The target was a prevent-host-death family protein from Micrococcales.

Target sequence: MCAAKILPPTRTENFSTFLRHPNSVIEKLEQGEIRLVRRGAEDLVIARVSQNSESREALEHLARLIAASLDDATCDRMANSLADEYPWIEFLPVDERREFVGSYFRLLRASAKLGAFGRVTELLNSWEGTAEAYALGLEPVAIDKDFLASDKALVPAPRA

Starting binder sequence: MSEEEKRERLEELRAVFRQLRARVDALDGDDDEDVKAARKRLIQYSFSVGREMREIEKQLEEMA

Predicted starting complex, target first:
């Protein structure tokens, strides 16, 4: 039975507790980051800069080394390895798999440096959509700004 | 097209892409033939938008 053992301590505090007693919450950061629970809003995380920057620096260094080492053969091996996590890669043509791999590691490096990873999620979603289009045998179409604002971009009402 | 114009267009396309993908995701799993056809059409547009985004990204890299 492992549930009663050394699980990380409860790392949760009410946001109101933090606002009223900030130093007591800050002292607990010595043991790691704390989740601040908010009523009716997205939870936040508070952490010491040093704990956060060590991990991001390591990720940035690793991503830099991988990106600097990429040639076609290395991209192909990386794409095969990444396909274990992202099976949709298999639907991409080889040149686009290589493009994806390069973009992925360059963006990881930049994201680690900034501490914000939303663009990595967007990149993955973009390439998954491309792979889905290839899997469906779809051809690209001309992009029309008026179309995207028109009823042609609309579909039957979303499911409730 | 200038570097500034390319960056502005890229941000435009990113916003459009997020909207298209959100709509595709909202229609996932529906067996209605009209919904499936609409979902496929949205995927096709997101594919075209994504391709243009990547082309602009390449052009910006070449200018750096």
């Amino acid at each position: 039975m492992c549930a009663a053992k050394i699980l990380p301590p409860t790392r949760t505090e009410n946001f109101s507790t933090f606002l009223r007693h900030p130093n007591s919450v800050i002292e607990k950061l010595e043991q790691g980051e704390i989740r601040l629970v908010r009523r009716g809003a997205e939870d936040l995380v508070i952490a010491r800069v040093s704990q956060n920057s060590e991990s991001r620096e390591a990720l940035e260094h690793l991503a830099r080394l991988i990106a600097a080492s990429l040639d076609d053969a290395t991209c192909d091996r990386m794409a095969n390895s990444l396909a274990d996590e992202y099976p949709w890669i298999e639907f991409l043509p080889v040149d686009e798999r290589r493009e994806f791999v390069g973009s992925y590691f360059r963006l990881l490096r930049a994201s680690a440096k900034l501490g914000a990873f939303g663009r990595v999620t967007e990149l993955l979603n973009s390439w998954e959509g491309t792979a889905e289009a290839y899997a469906l045998g779809l051809e690209p179409v001309a992009i029309d700004k008026d179309f995207l604002a028109s009823d042609k971009a609309l579909v039957p009402a979303p499911r409730a | 097209m200038s570097e500034e114009e390319k960056r502005e267009r890229l941000e435009e396309l990113r916003a459009v892409f997020r909207q298209l993908r959100a709509r595709v995701d909202a229609l996932d799993g529906d067996d209605d033939e009209d919904v499936k056809a609409a979902r496929k059409r949205l995927i096709q547009y997101s594919f075209s938008v994504g391709r243009e985004m990547r082309e602009i990204e390449k052009q910006l890299e070449e200018m750096a």

All structures and effects on binding here were presumably sensible guesses by a structure prediction model, and none was measured.

The first mutant changed binder arginine 14 to alanine, tyrosine 45 to glutamine and phenylalanine 47 to tryptophan. Arg14 had sat near the target's similarly charged Arg119, Tyr45 against its Val141 and Phe147, and Phe47 among its Thr130, Ala133, Tyr134, Glu139 and Pro140. Predicted binding was weaker, so the starting design remained the running best. Gln45 hydrogen-bonded to the target backbone and Trp47 to target Thr130, while binder Ile43 lost target Leu136. The larger ring may have disturbed nearby packing, though any of the mutations could have been responsible.

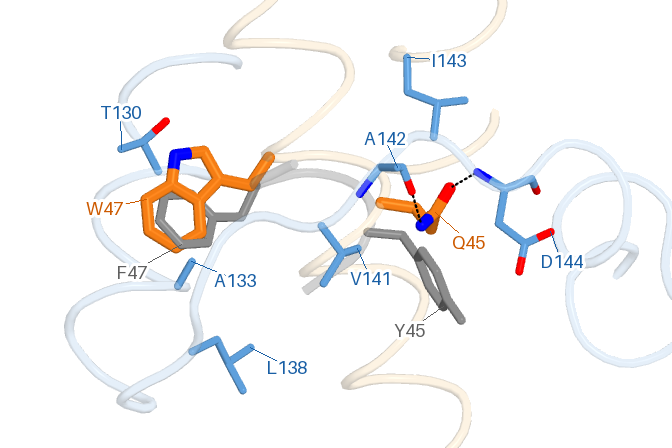
Phenylalanine 47 to tryptophan and tyrosine 45 to glutamine, with old side chains gray, new ones orange and target residues, including Thr130 and Val141, blue. These views use one predicted model apiece and draw its polar contacts as dashes; the text follows the consensus of the predictions, so the two can differ.

Next, phenylalanine 47 to methionine was paired with arginine 54 to phenylalanine. Phe47 had nestled against target Ala133 and Tyr134, while Arg54 had lain on target Trp127 and hydrogen-bonded to Thr130. This mutant ranked worse. Phe54 kept the tryptophan contact without the hydrogen bond, the binder shifted, and its Arg39 lost a salt bridge to target Glu132. Hydrophobic contact alone was perhaps insufficient at position 54.

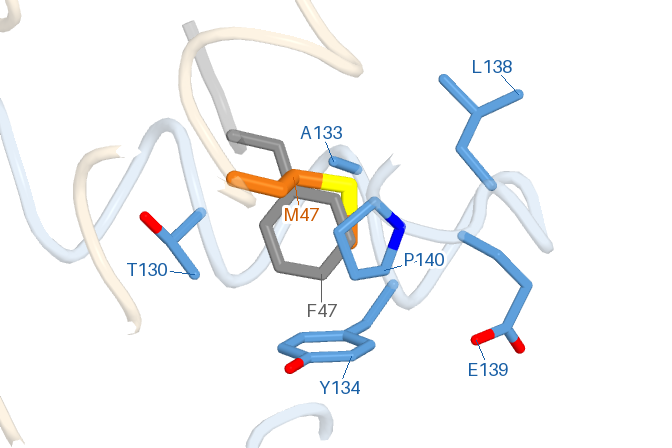
Phenylalanine 47 to methionine, beside target Ala133, Tyr134 and Pro140.

Arginine 14 to phenylalanine removed the charge near target Arg119, and glutamine 44 to asparagine shortened a residue that had touched target Val141 and bonded to the Glu139 backbone. Together they made predicted binding far weaker. Phe14 rested on target Arg119 and Glu122, and Asn44 met target Leu138 and Val141 without the hydrogen bond. These contacts did not clearly explain so large a drop.

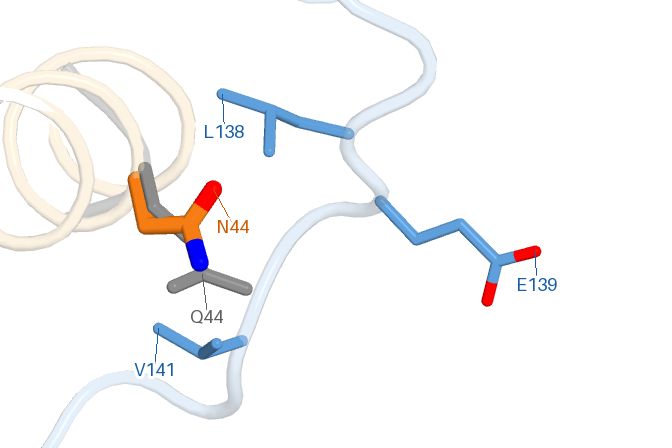
Glutamine 44 to asparagine, with target Leu138, Glu139 and Val141.

Another mutant combined glutamate 52 to valine with arginine 54 to glutamate. Glu52 had only grazed target Ile143, whereas Arg54 had engaged target Trp127 and Thr130. It ranked far worse, and the binder could not be placed reliably. One plausible cause was the negative charge introduced near target Glu96 and Glu99.

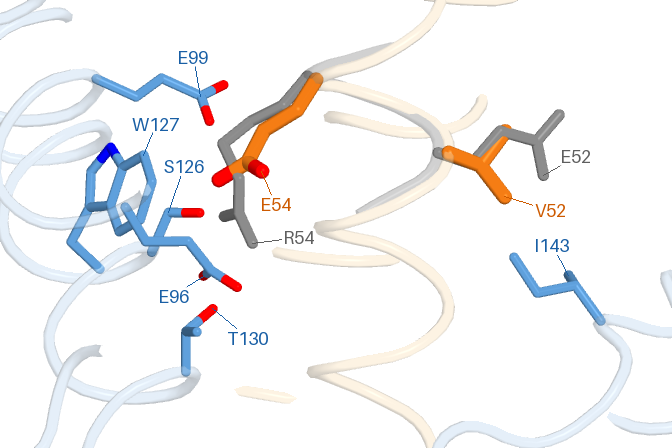
Arginine 54 to glutamate and glutamate 52 to valine, laid onto the earlier design's pose near target Glu99, Trp127 and Ile143.

Alanine 38 to tryptophan, at a position without a steady partner, accompanied phenylalanine 47 to isoleucine, which replaced the ring lying between target Thr130 and Pro140. Modelled binding weakened. Trp38 reached target Phe147 and Ala157, but Ile47 held only target Ala133 and Pro140. A short, branched side chain probably could not cover the same surface as the flat ring.

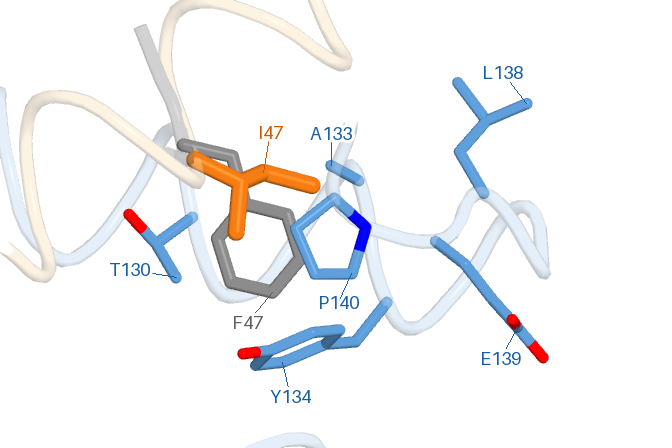
Phenylalanine 47 to isoleucine, among target Thr130, Ala133, Tyr134 and Pro140.

Lysine 40 to glycine and glutamine 44 to tyrosine both altered residues facing a target loop, where Lys40 had touched Leu138, and Gln44 had touched Glu139 and Val141. The ranking was far worse, with no trustworthy arrangement of the complex. Glycine may have loosened the binder's second helix, or tyrosine may have been too bulky for this spot.

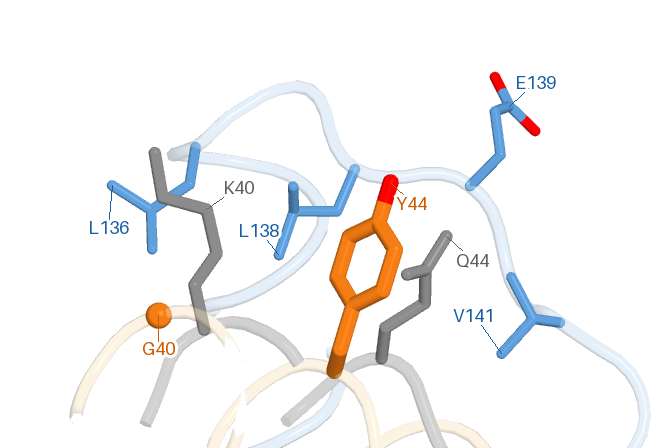
Glutamine 44 to tyrosine and lysine 40 to glycine, near target Leu138, Glu139 and Val141.

Arginine 9 to lysine, arginine 21 to asparagine and aspartate 30 to asparagine came together. Only Arg21 had held a steady contact, a salt bridge to target Glu132. The result was weaker predicted binding. Asn21 merely brushed target Asn125 and the other two stayed unengaged, making the lost positive charge at position 21 the likeliest cause.

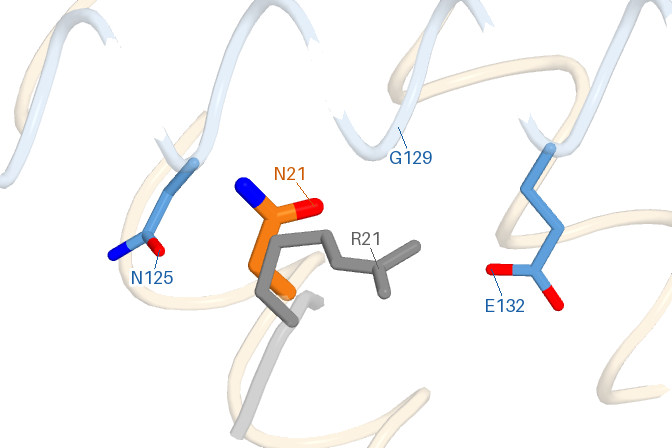
Arginine 21 to asparagine, with target Asn125, Gly129 and Glu132.

Arginine 21 to glutamine and arginine 54 to methionine then replaced the partners of target Glu132 and of target Trp127 and Thr130, respectively. This pair ranked far worse. The binder moved, Gln21 scarcely reached target Gly129, and Met54 retained only Trp127. Removing two positive charges from beside an acidic surface was probably costly.

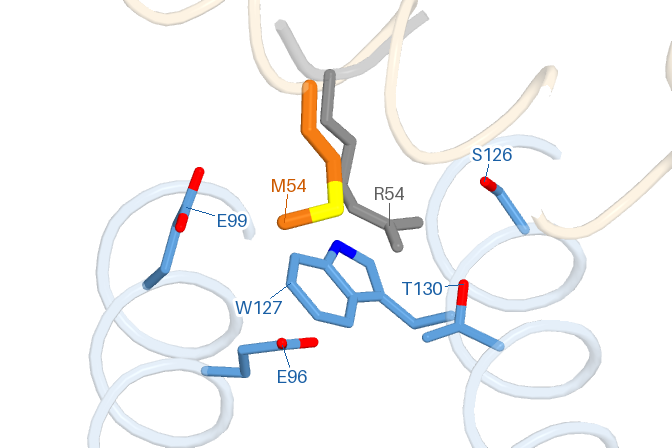
Arginine 54 to methionine, near target Glu99, Trp127 and Thr130.

Alanine 38 to glutamine was tried with tyrosine 45 to glutamine. Ala38 had lacked a steady contact, and Tyr45 had leaned on target Val141 and Phe147. Predicted binding was stronger, and this mutant became the running best. Gln38 hydrogen-bonded to the target backbone at Lys152, and Gln45 did so at Ala142 and Asp144 while touching Ile143, Phe147 and Leu148. Binder Arg41 also gained a salt bridge to target Asp144. Glutamine's amide likely suited the exposed backbone of this loop. In hindsight, the first mutant had probably suffered from its changes at position 14 or 47.

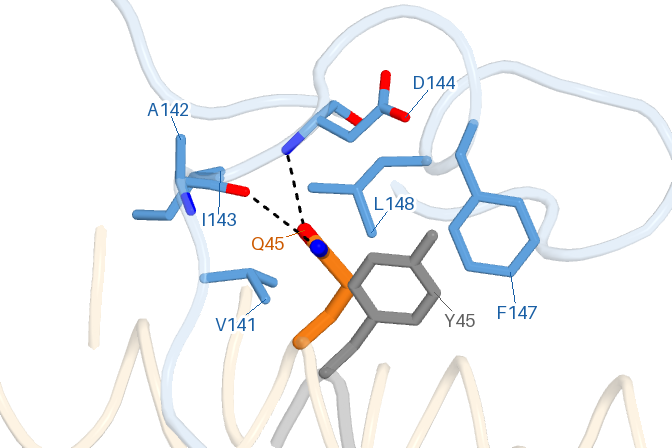
Tyrosine 45 to glutamine, beside target Ala142, Asp144 and Phe147.

Onto that design went arginine 41 to leucine, methionine 53 to tryptophan and glutamate 57 to methionine. Arg41 had engaged target Asp144 and Phe147, while the others had no regular partners. The combination ranked better, and all three mutations were carried forward. In a shifted pose, Leu41 met target Val141, Trp53 covered target Glu122 and Ser126, and Met57 skimmed target Ser103 and Leu123. Broader packing along the second helix apparently outweighed the loss of the salt bridge and of hydrogen bonds to target Lys152.

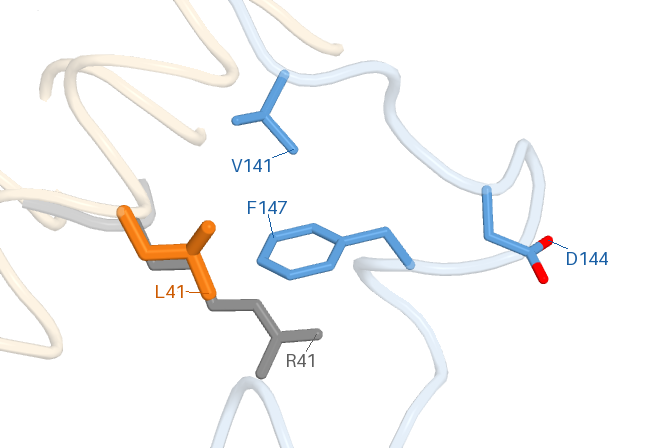
Arginine 41 to leucine, with target Val141, Asp144 and Phe147.

Aspartate 34 to glutamate changed an unengaged residue, while glutamine 44 to aspartate replaced one bonded to the target backbone at Glu139 and Val141. The ranking hardly moved, and neither was kept. Asp44 touched target Leu138 and Val141 without those bonds, but the binder shifted and its Arg9 and Glu12 bonded to the backbone of target Arg159. Gains and losses may have cancelled.

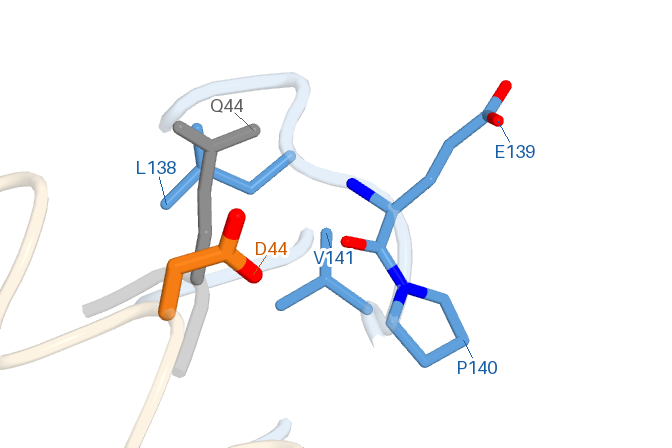
Glutamine 44 to aspartate, alongside target Leu138 through Val141.

The following mutant carried valine 16 to isoleucine, arginine 23 to lysine and isoleucine 43 to leucine. On the target, Val16 had touched Leu148, Arg23 had grazed Phe147 and Ala153, and Ile43 had sat against Glu132, Ala133 and Leu138. Computed binding was far weaker. Ile16 moved to target Ile143, Lys23 bonded to the loop backbone, and Leu43 lost target Ala133. Side-chain shape seemed to matter even with the chemistry conserved, though no single culprit emerged.

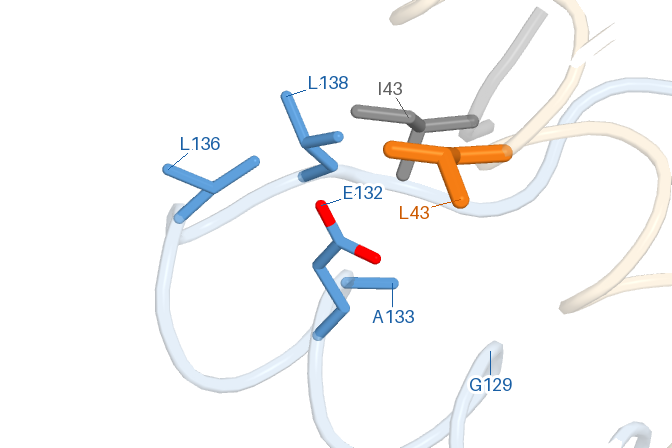
Isoleucine 43 to leucine, against target Glu132, Ala133 and Leu138.

Arginine 18 to lysine and arginine 21 to isoleucine altered the residues bridging to target Glu122 and Glu132, respectively. The mutant ranked far worse than the running best. Lys18 hardly reached its glutamate, and Ile21 found no lasting partner. The first helix appeared to depend on attraction to these acidic residues.

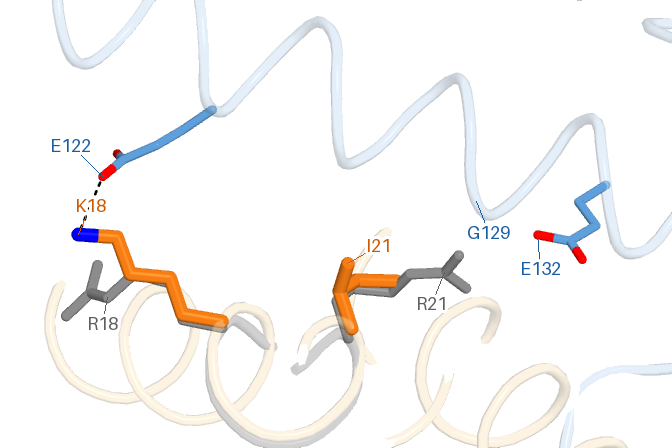
Arginine 18 to lysine and arginine 21 to isoleucine, with target Glu122 and Glu132.

Arginine 23 to methionine was coupled with tryptophan 53 to lysine. Arg23 had lightly touched target Phe147 and Ala153, and Trp53 had lain across target Glu122 and Ser126. Binding was predicted to be weaker. Met23 found target Pro156, and Lys53 hydrogen-bonded to target Ser126, which perhaps could not replace the broad surface of the tryptophan ring.

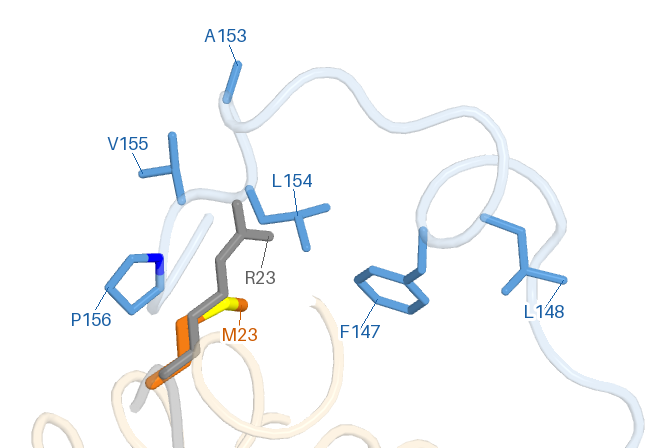
Arginine 23 to methionine, near target Phe147, Ala153 and Pro156.

Arginine 14 to histidine, leucine 20 to threonine and arginine 54 to glutamate were introduced together. On the target, Arg14 had touched Arg119 and bridged to Glu122, Leu20 had met Phe147, and Arg54 had held Ser126, Trp127 and Thr130. A far worse ranking followed. His14 hydrogen-bonded to both former partners, Thr20 touched target Leu148, and Glu54 bonded to target Ser103 and Trp127 but sat close to Glu99. That repulsion and the lost arginine interactions plausibly outweighed the new bonds.

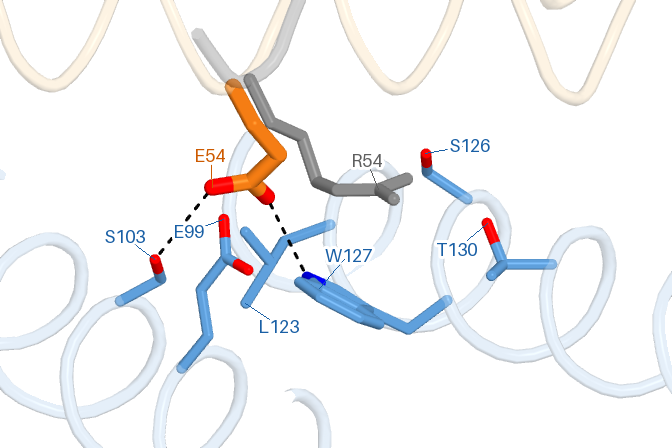
Arginine 54 to glutamate, among target Glu99, Ser103 and Trp127.

Arginine 18 to tryptophan replaced a salt-bridge partner of target Glu122, and arginine 23 to threonine a residue just within reach of target Phe147 and Ala153. Predicted binding came out weaker. Thr23 bonded to the backbone of target Ala153, but Trp18 made no steady contact, suggesting that the missing salt bridge had mattered more.

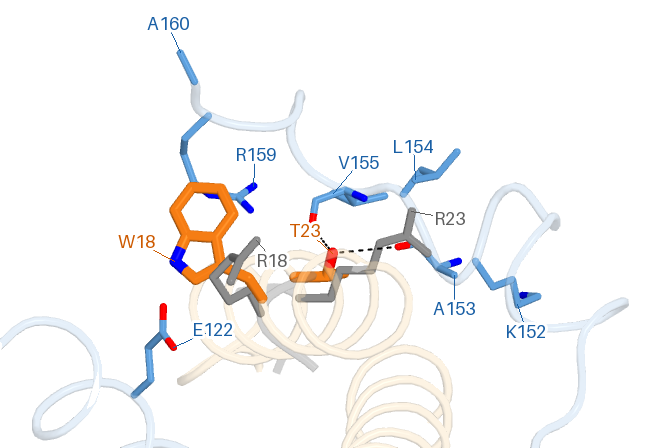
Arginine 23 to threonine and arginine 18 to tryptophan, with target Ala153 and Glu122.

Phenylalanine 17 to leucine came with arginine 21 to lysine. Phe17 had rested on target Asn125 and Ser126, and Arg21 had paired with target Glu132. Expected binding was essentially unchanged, and the running best stood. Leu17 only brushed target Ser126, while Lys21 lay against target Asn125 without the salt bridge. Keeping a positive charge nearby may have been enough.

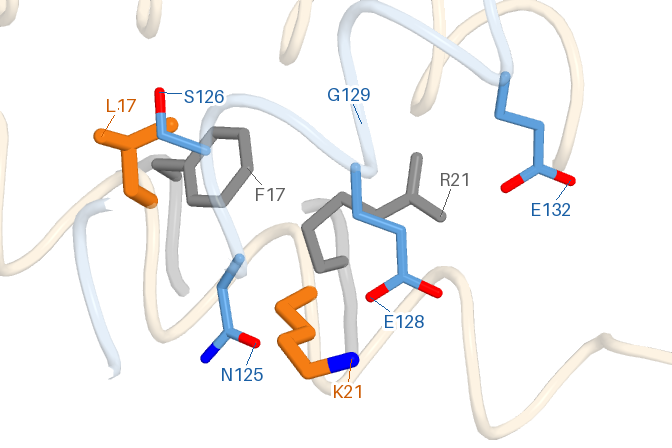
Arginine 21 to lysine and phenylalanine 17 to leucine, near target Asn125, Ser126 and Glu132.

Valine 16 to threonine and arginine 51 to methionine changed a contact with target Leu148 and a faint one with target Pro140. This mutant ranked about level and was not adopted. Thr16 and Met51 packed against those same respective partners, so both positions seemed to tolerate a different polarity at a similar size.

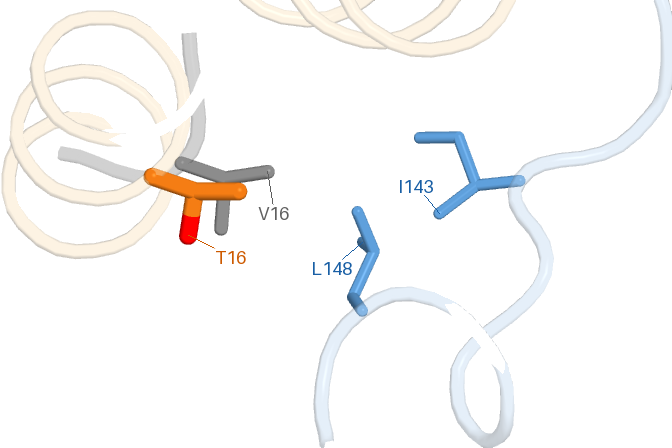
Valine 16 to threonine, beside target Ile143 and Leu148.

Arginine 7 to glutamate and leucine 27 to methionine changed two first-helix residues with no steady hold on the target. Predicted binding grew stronger, making this the running best. Glu7 formed a salt bridge with target Arg119, taking over from binder Glu11, and binder Arg14 no longer crowded that positive charge. Binder Gly50 also gained a backbone hydrogen bond to target Ser126. Met27 remained unengaged, so better charge pairing was the likelier explanation, although the mutations were not tested separately.

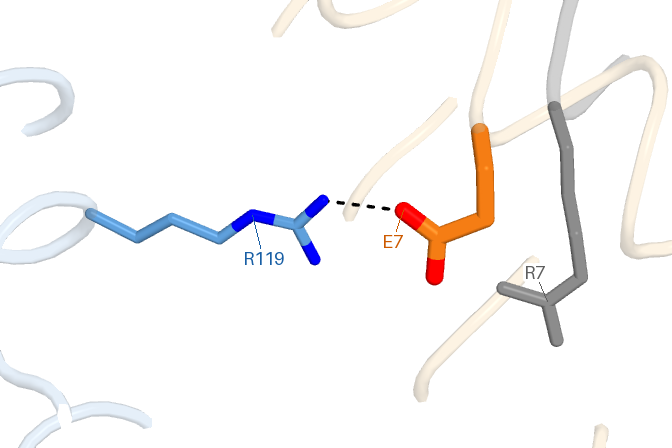
Arginine 7 to glutamate, with target Arg119.

That mutant was the best overall, ranking far better than the start, with a confidently predicted interface. It had acquired Glu7, Met27, Gln38, Leu41, Gln45, Trp53 and Met57.

Final binder sequence: MSEEEKEERLEELRAVFRQLRARVDAMDGDDDEDVKAQRKLLIQQSFSVGREWREIMKQLEEMA

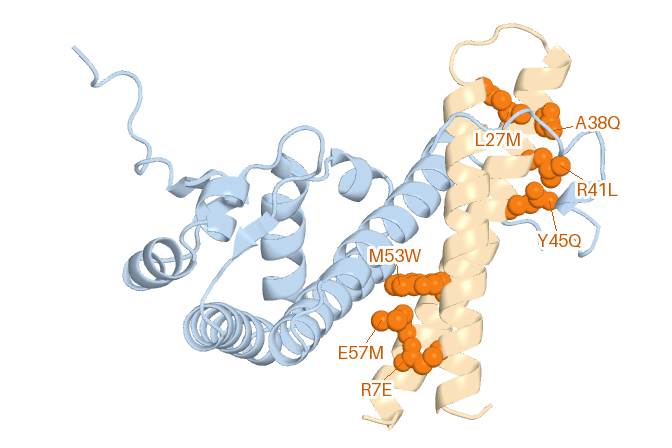
The whole final complex, with the target pale blue, the binder pale orange and side chains that differ from the start as orange spheres.

The predictions favored a binder whose second helix carried most of the interface. Phe47 lay between a target helix and its adjoining loop, Ile43 packed beside it, and Arg54 combined contact with target Trp127 and hydrogen bonds to Ser126 and Thr130. Every mutant altering one of these three binder residues ranked worse, though always alongside other mutations. Along the target loop, the favored design offered glutamines at 38, 44 and 45, able both to pack and to bond with backbone, plus a hydrophobic Leu41. Large side chains at 53 and 57 extended the packing. These gains arrived in groups, so individual contributions remained uncertain.

The predictions also favored complementary charges: binder arginines at 14 and 18 near target Glu122, a positive residue at 21 near target Glu132, and glutamate at 7 opposite target Arg119. Binder Arg39, Lys58 and Glu61 made further salt bridges but were never varied. The rankings argued against an acid at 54, neutral residues at 18 or 21, replacing the phenyl ring at 47, and glycine at 40 combined with a bulky ring at 44.